User: The target is a YdhG-like domain-containing protein from Anaerorhabdus furcosa: MHTVDHYLESLKGIRKNRLEEVVDYIRTKYPHVEESCSLSPKWNYPTFKTGDNYVALASVKNYISIHFGRYGATKIIGERNPKIQTKVGCVNIKDKDEWPIEDIQKAIDFTLR

The starting minibinder is: SKTVRLAIAALLRALSPEELRNMSRSNLQIAVFMAFMKLEEQGYEIFYTEEIVEEVMRELREYVERVARESQ

Modelled complex:
């Protein structure tokens, strides 16, 4: 069974620390959101949902990817962090990138509020 | 478009039509974004807009519904 905690336990170092910080923020501020880690048998990524909106987290080879169900959320991060790759639905943050936790939290608030 | 077709192909390699048909809208959107992420890991240069994401979801829904009808 794949849970968010199990996913985090599989991580190490900066990837674990960064994703734990995000998960702790969501759990503290939005304790009512539905969390899961089993989109399908093959894709097991932490996901936090309220209605049709969500935040999903992935640690992949080259970066952490944070996905936002509400369009516009990634602009909140990208406007102040031009070196971070931003797309219409996600931001991709490399280990060398500065970690913009305050702007990430604002994007989460925009999405889950 | 080419981006839409690539995304649909990636999704169908990873997920069965039945799995996709049973997804909520939000889970389907997550799957679309994960497909784009997987394509980029494979070396594709993918540019997509909100419109492209919505088109992938719409075409994928139509495909999986057609498959379900043909299996009756």
């Amino acid at each position: 069974m794949h849970t968010v905690d199990h996913y985090l336990e599989s991580l190490k170092g900066i990837r674990k620390n960064r994703l734990e910080e995000v998960v702790d923020y969501i759990r503290t501020k939005y304790p009512h959101v539905e969390e899961s880690c089993s989109l399908s048998p093959k894709w097991n990524y932490p996901t936090f949902k309220t209605g049709d909106n969500y935040v999903a987290l992935a640690s992949v080879k080259n970066y952490i990817s944070i996905h936002f169900g509400r369009y516009g959320a990634t602009k909140i991060i990208g406007e102040r962090n031009p070196k971070i790759q931003t797309k219409v639905g996600c931001v991709n943050i490399k280990d060398k990138d500065e970690w913009p936790i305050e702007d990430i939290q604002k994007a989460i608030d925009f999405t889950l509020r | 478009s080419k981006t839409v077709r690539l995304a649909i192909a990636a999704l169908l390699r990873a997920l069965s039509p039945e799995e996709l048909r049973n997804m909520s809208r939000s889970n389907l959107q997550i799957a679309v974004f994960m497909a784009f992420m997987k394509l980029e890991e494979q070396g594709y240069e993918i540019f997509y807009t909100e419109e492209i994401v919505e088109e992938v979801m719409r075409e994928l829904r139509e495909y999986v519904e057609r498959v379900a009808r043909e299996s009756q």

Where do they meet?

Reply: The structures and binding effects here are all computed, not measured. The binder's third helix lies across target strands bearing Tyr54 and His67, flanked by loops carrying Leu39, Trp43, Tyr71 and Lys87. Its first and fourth helices touch the edges.

User: Does Q29F+M34L favour or disfavour binding?

Reply: It is predicted to disfavour binding. Binder Gln29 hydrogen-bonds to target Tyr54 and Tyr71, whereas phenylalanine can only pack against them. Branched Leu34 keeps target Trp43 and Tyr45 but loses His67, which the longer methionine reaches. Either loss could matter.

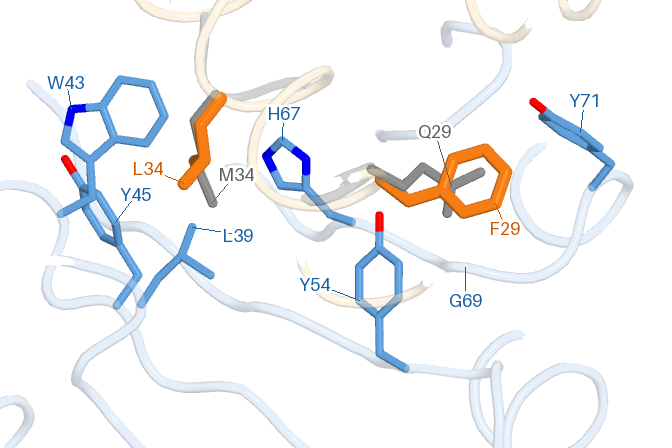
Q29F+M34L near target Trp43, Tyr54, His67 and Tyr71, with old side chains gray, new ones orange and target residues blue. These views use one predicted model apiece and draw its polar contacts as dashes; the text follows the consensus of the predictions, so the two can differ.

User: Is binding impaired by E41D?

Reply: No, predicted binding is preserved. Either acid, on the binder's third helix, only grazes target Val60 and its surroundings, so shortening probably costs little. The starting design remains the incumbent.

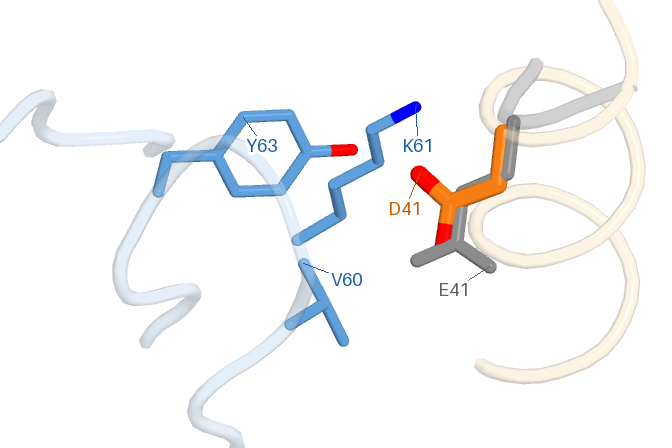
E41D beside target Val60, Lys61 and Tyr63.

User: Characterise the effect of K38Q+E40Q.

Reply: Neutral: modelled binding is about the same. Binder position 38 loses its hydrogen bond to target Tyr45, while position 40 trades a salt bridge with target Lys87 for a hydrogen bond. Neither charge seems essential here.

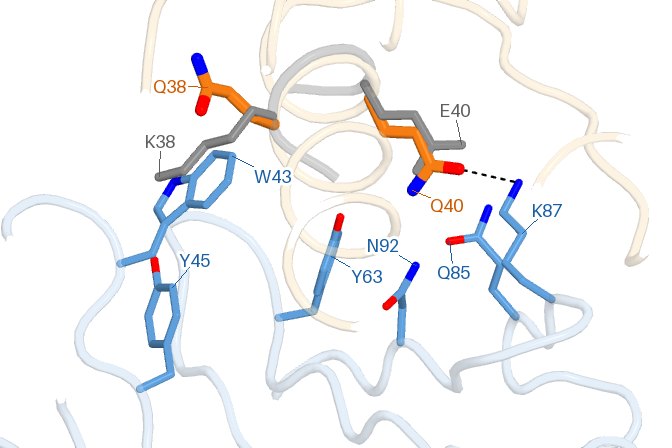
K38Q+E40Q near target Trp43, Tyr45 and Lys87.

User: Does N27Q+E40L improve affinity?

Reply: No, predicted affinity drops. Binder Asn27 packs against target Leu39 and hydrogen-bonds to Lys49; the longer glutamine hardly meets either. Leu40, unlike the glutamine just tried, offers target Lys87 no polar partner. Weaker anchoring at both lysines may explain the drop.

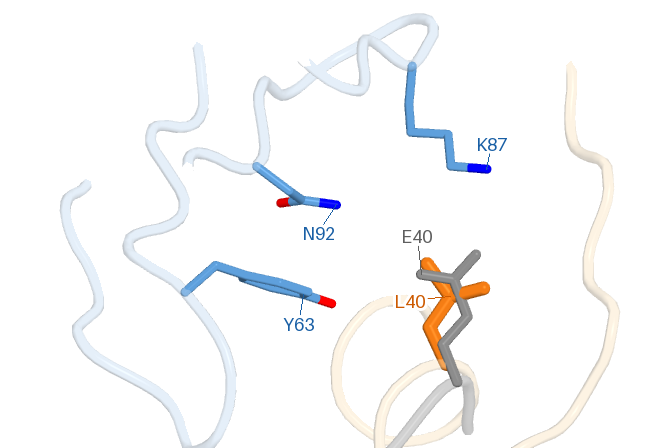
E40L near target Tyr63, Lys87 and Asn92.

User: Is binding enhanced by F36E?

Reply: Yes, greatly enhanced in the prediction. Binder Phe36, in the third helix, has no stable contact, whereas glutamate lies against target Lys87 and forms a salt bridge. Replacing an idle ring with a complementary charge is the likely benefit. Binder Gln29 also exchanges its bond to target Tyr71 for one to the Gly69 backbone. This becomes the incumbent.

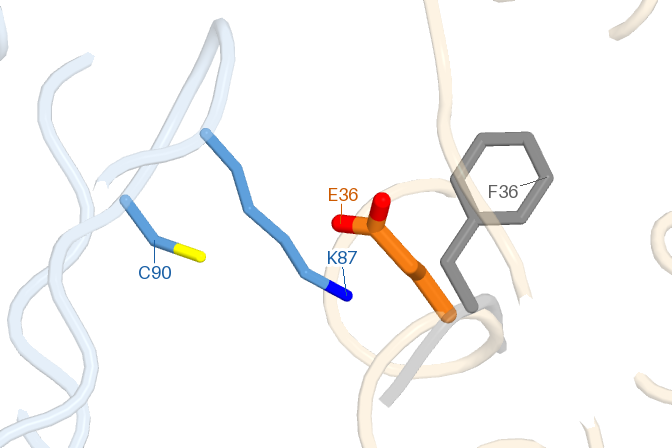
F36E beside target Lys87 and Cys90.

User: Can E50Q+E54F out-bind the incumbent?

Reply: No, it is predicted to fall far short. On the binder's fourth helix, Gln50 keeps target Tyr71 but loses Val88, and Phe54 finds no lasting partner where glutamate brushed Tyr71. Binder Gln29 also loses its bond to target Gly69. These modest changes don't fully explain so large a drop.

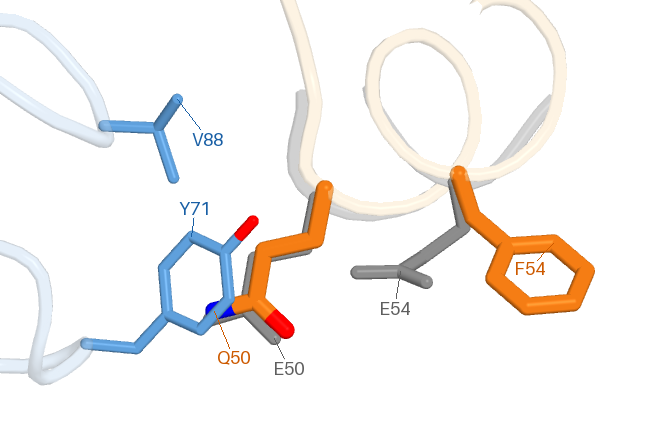
E50Q+E54F near target Tyr71 and Val88.

User: Which way does I30G+E41D move binding?

Reply: It disfavours predicted binding. Binder Ile30 packs against target Tyr54; glycine has no side chain to do so, and tends to destabilise helices. Asp41 loses target Val60, but E41D was neutral in the starting design, making glycine the likelier cause.

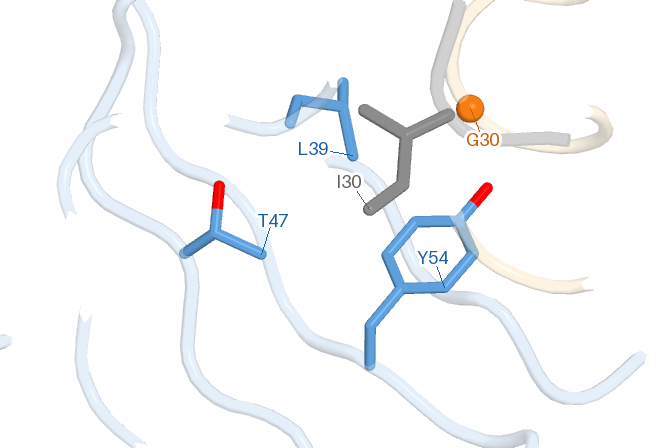
I30G near target Leu39, Thr47 and Tyr54.

User: Does A14V+Q29L impair binding?

Reply: Yes, predicted binding is severely impaired. Val14, on the binder's first helix, adds packing against target Lys42 to that with Trp43. Leu29 still touches target Tyr54 but cannot hydrogen-bond to the Gly69 backbone. That lost bond is a plausible cause, though valine may contribute.

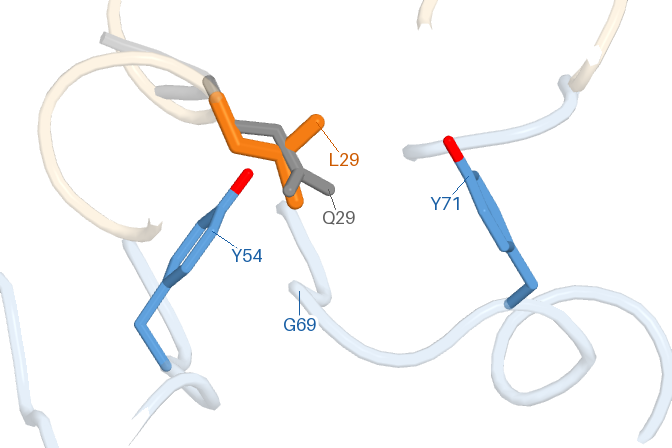
Q29L near target Tyr54, Gly69 and Tyr71.

User: How would you characterise I30E+K38P+E41D?

Reply: Very unfavourable: computed binding suffers badly. Binder Glu30 gains a hydrogen bond to target Thr47 but brings charge between Leu39 and Tyr54. Pro38 gives up packing on target Trp43 and the bond to Tyr45, and probably distorts the helix. Asp41 loses target Val60, and binder Glu36 loses its salt bridge. No single culprit is isolated.

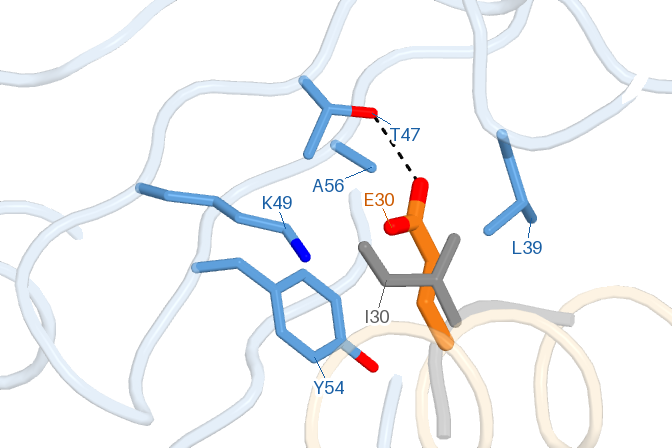
I30E among target Leu39, Thr47, Lys49 and Tyr54.

User: Is affinity improved by E36P+E54A?

Reply: No, predicted affinity drops steeply. Binder Pro36 abandons the salt bridge to target Lys87 and puts a helix breaker mid-interface. Ala54 removes only a faint touch on target Tyr71, so proline is the stronger suspect, though unproven.

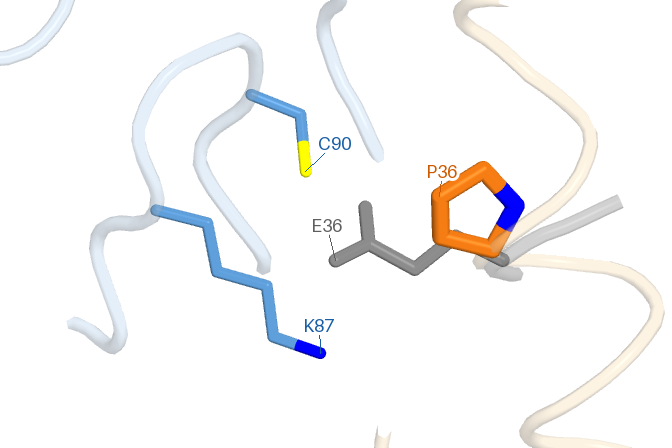
E36P beside target Lys87 and Cys90.

User: Does A14V+M34L enhance binding?

Reply: No, modelled binding is diminished. Binder Val14 again adds target Lys42, Leu34 again loses His67, and binder Leu15 slips off target Trp43. Both designs containing M34L fare worse, suggesting that methionine's reach matters, though neither tests it alone.

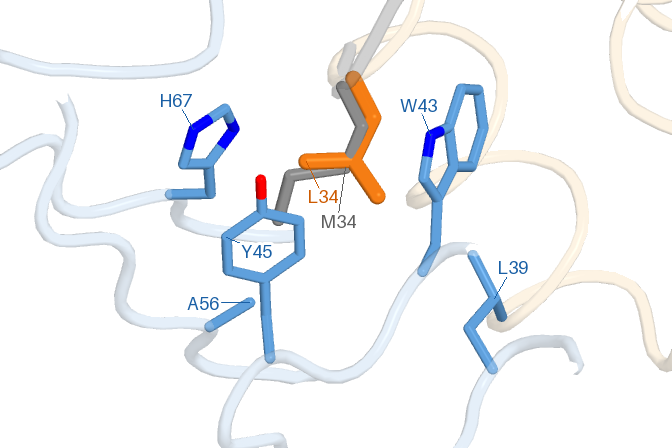
M34L near target Trp43, Tyr45 and His67.

User: Can M37F+E41F+E50D beat the incumbent?

Reply: No, it falls far short in the prediction. In the incumbent, binder Met37 packs against target Tyr45, Ala58 and Val60, Glu41 against Val60, and Glu50 against Tyr71 and Val88. The mutant cannot be placed reliably, so its contacts are unknown. Two rings a helical turn apart may crowd the site.

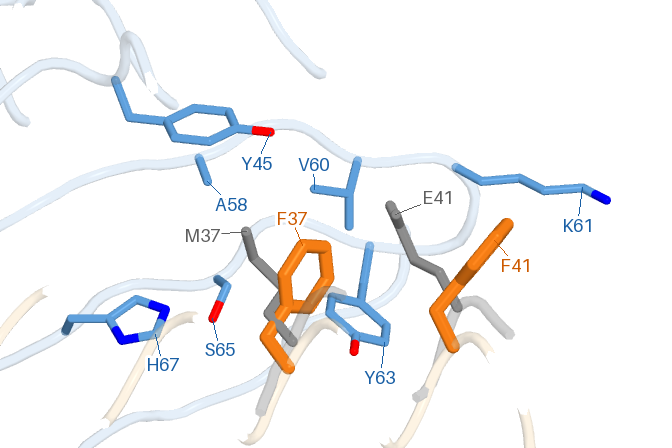
M37F+E41F near target Tyr45, Ala58 and Val60.

User: Comment on whether Q29K+M37Q favours binding.

Reply: It is expected to disfavour binding. Binder Lys29 keeps target Tyr54 and the Gly69 backbone bond, but adds positive charge facing a lysine-rich site. Gln37 gains a hydrogen bond to target Ser65 while losing packing on Tyr45 and Ala58. Binder Lys38 and Glu40 also lose hydrogen bonds, so the gain may simply be outweighed.

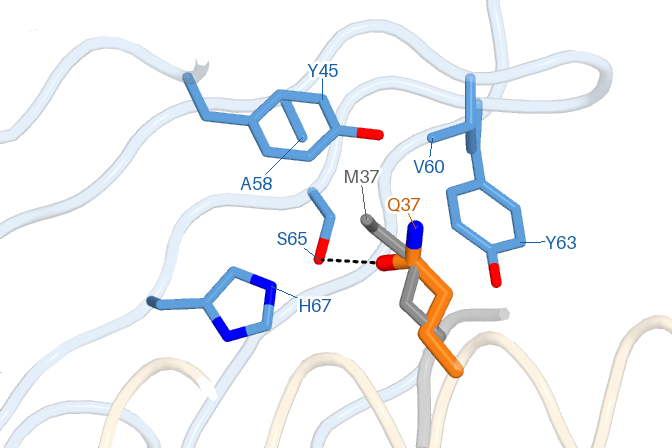
M37Q near target Tyr45, Ala58, Val60 and Ser65.

User: Is binding impaired by F33S+K38E?

Reply: Not at all; predicted binding is enhanced. Binder Phe33 packs against target Tyr71, Val88 and Gly89, whereas the small serine hydrogen-bonds to His67. Glu38 gives up lysine's bond to target Tyr45 for a salt bridge with Lys42 and a hydrogen bond to Trp43. Better polar pairing probably helps, though the credit cannot be divided. Both mutations join the incumbent.

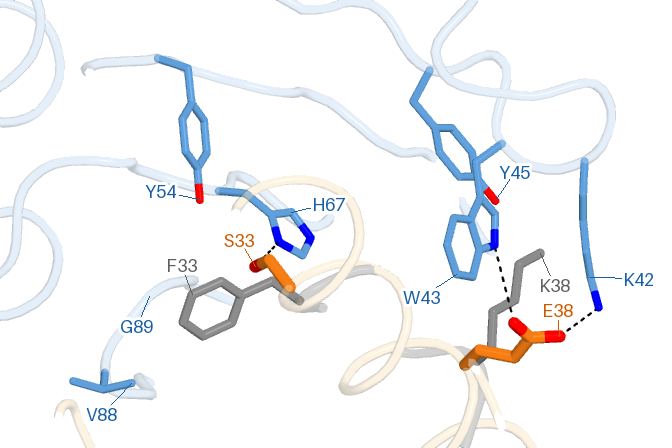
F33S+K38E near target Lys42, Trp43, Tyr45 and His67.

User: Characterise the effect of I30L+M37N+Y48L.

Reply: Favourable: computed binding improves. Binder Leu30 keeps target Leu39 and Tyr54, trades Thr47 for Ala56 and His67, and adds a backbone hydrogen bond to Tyr54. Asn37 exchanges methionine's packing for hydrogen bonds to target Ser65, Lys87 and Asn92. The shorter amide may fit this polar cluster better than glutamine did, although the accompanying mutations differ. Binder loop position 48 only skims target Val88 either way. All three carry forward, with none tested alone.

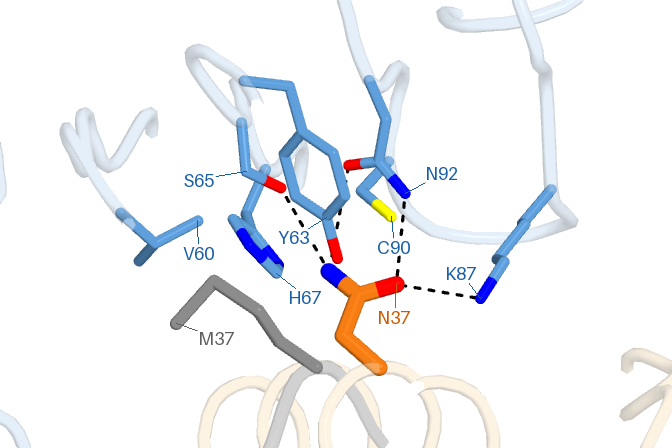
M37N among target Ser65, Lys87 and Asn92.

User: Does L15V+N27D improve affinity?

Reply: No, predicted affinity is steady. Val15, in a binder loop, largely withdraws from target Trp43. Asp27 keeps target Leu39 and turns the hydrogen bond with Lys49 into a salt bridge, while binder Ser24 loses its bond to that lysine. Gains and losses may cancel, and the incumbent stays.

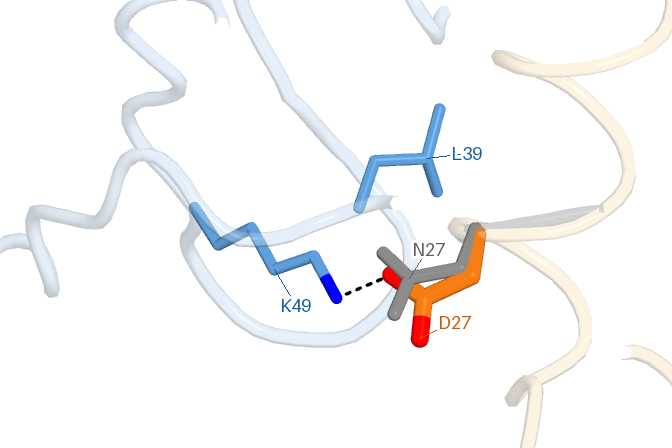
N27D beside target Leu39 and Lys49.

User: Which design is best overall?

Reply: The one carrying I30L+F33S+F36E+M37N+K38E+Y48L, which has a confidently modelled interface and is predicted to bind far better than the start: SKTVRLAIAALLRALSPEELRNMSRSNLQLAVSMAENELEEQGYEIFLTEEIVEEVMRELREYVERVARESQ

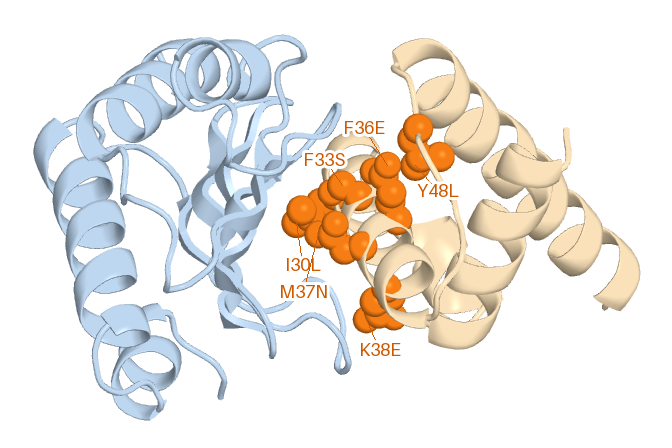
The final complex, with the target pale blue, the binder pale orange and mutated side chains as orange spheres.

User: What does this target want from a binder?

Reply: The predictions favour a continuous helix with a hydrophobic core and polar partners around it. Binder Leu30 and Met34 cover target Leu39, Trp43, Tyr45, Tyr54 and His67, while Leu11, Ala14, Leu15 and Ala31 surround target Trp43.

Acids suit the target's lysines: binder Glu36 and Glu40 by Lys87, and Glu38 by Lys42. F36E is the only gain isolated to one mutation, although in the final model Glu36 packs against that lysine and Glu40 holds the salt bridge.

Elsewhere the predictions favour well-fitted hydrogen bonders: binder Asn27 or aspartate for target Lys49, Gln29 for the Gly69 backbone, Ser33 for His67, and Asn37 for Ser65, Lys87 and Asn92. Binder Glu50 and Glu54 are best left against target Tyr71.

They disfavour designs with proline or glycine in the third helix, charge at binder position 30, leucine at 34, bulky rings at 37 and 41, or hydrophobic replacements at 29, 40 and 54. Each of these warnings rests on combined mutations, so individual blame remains an inference.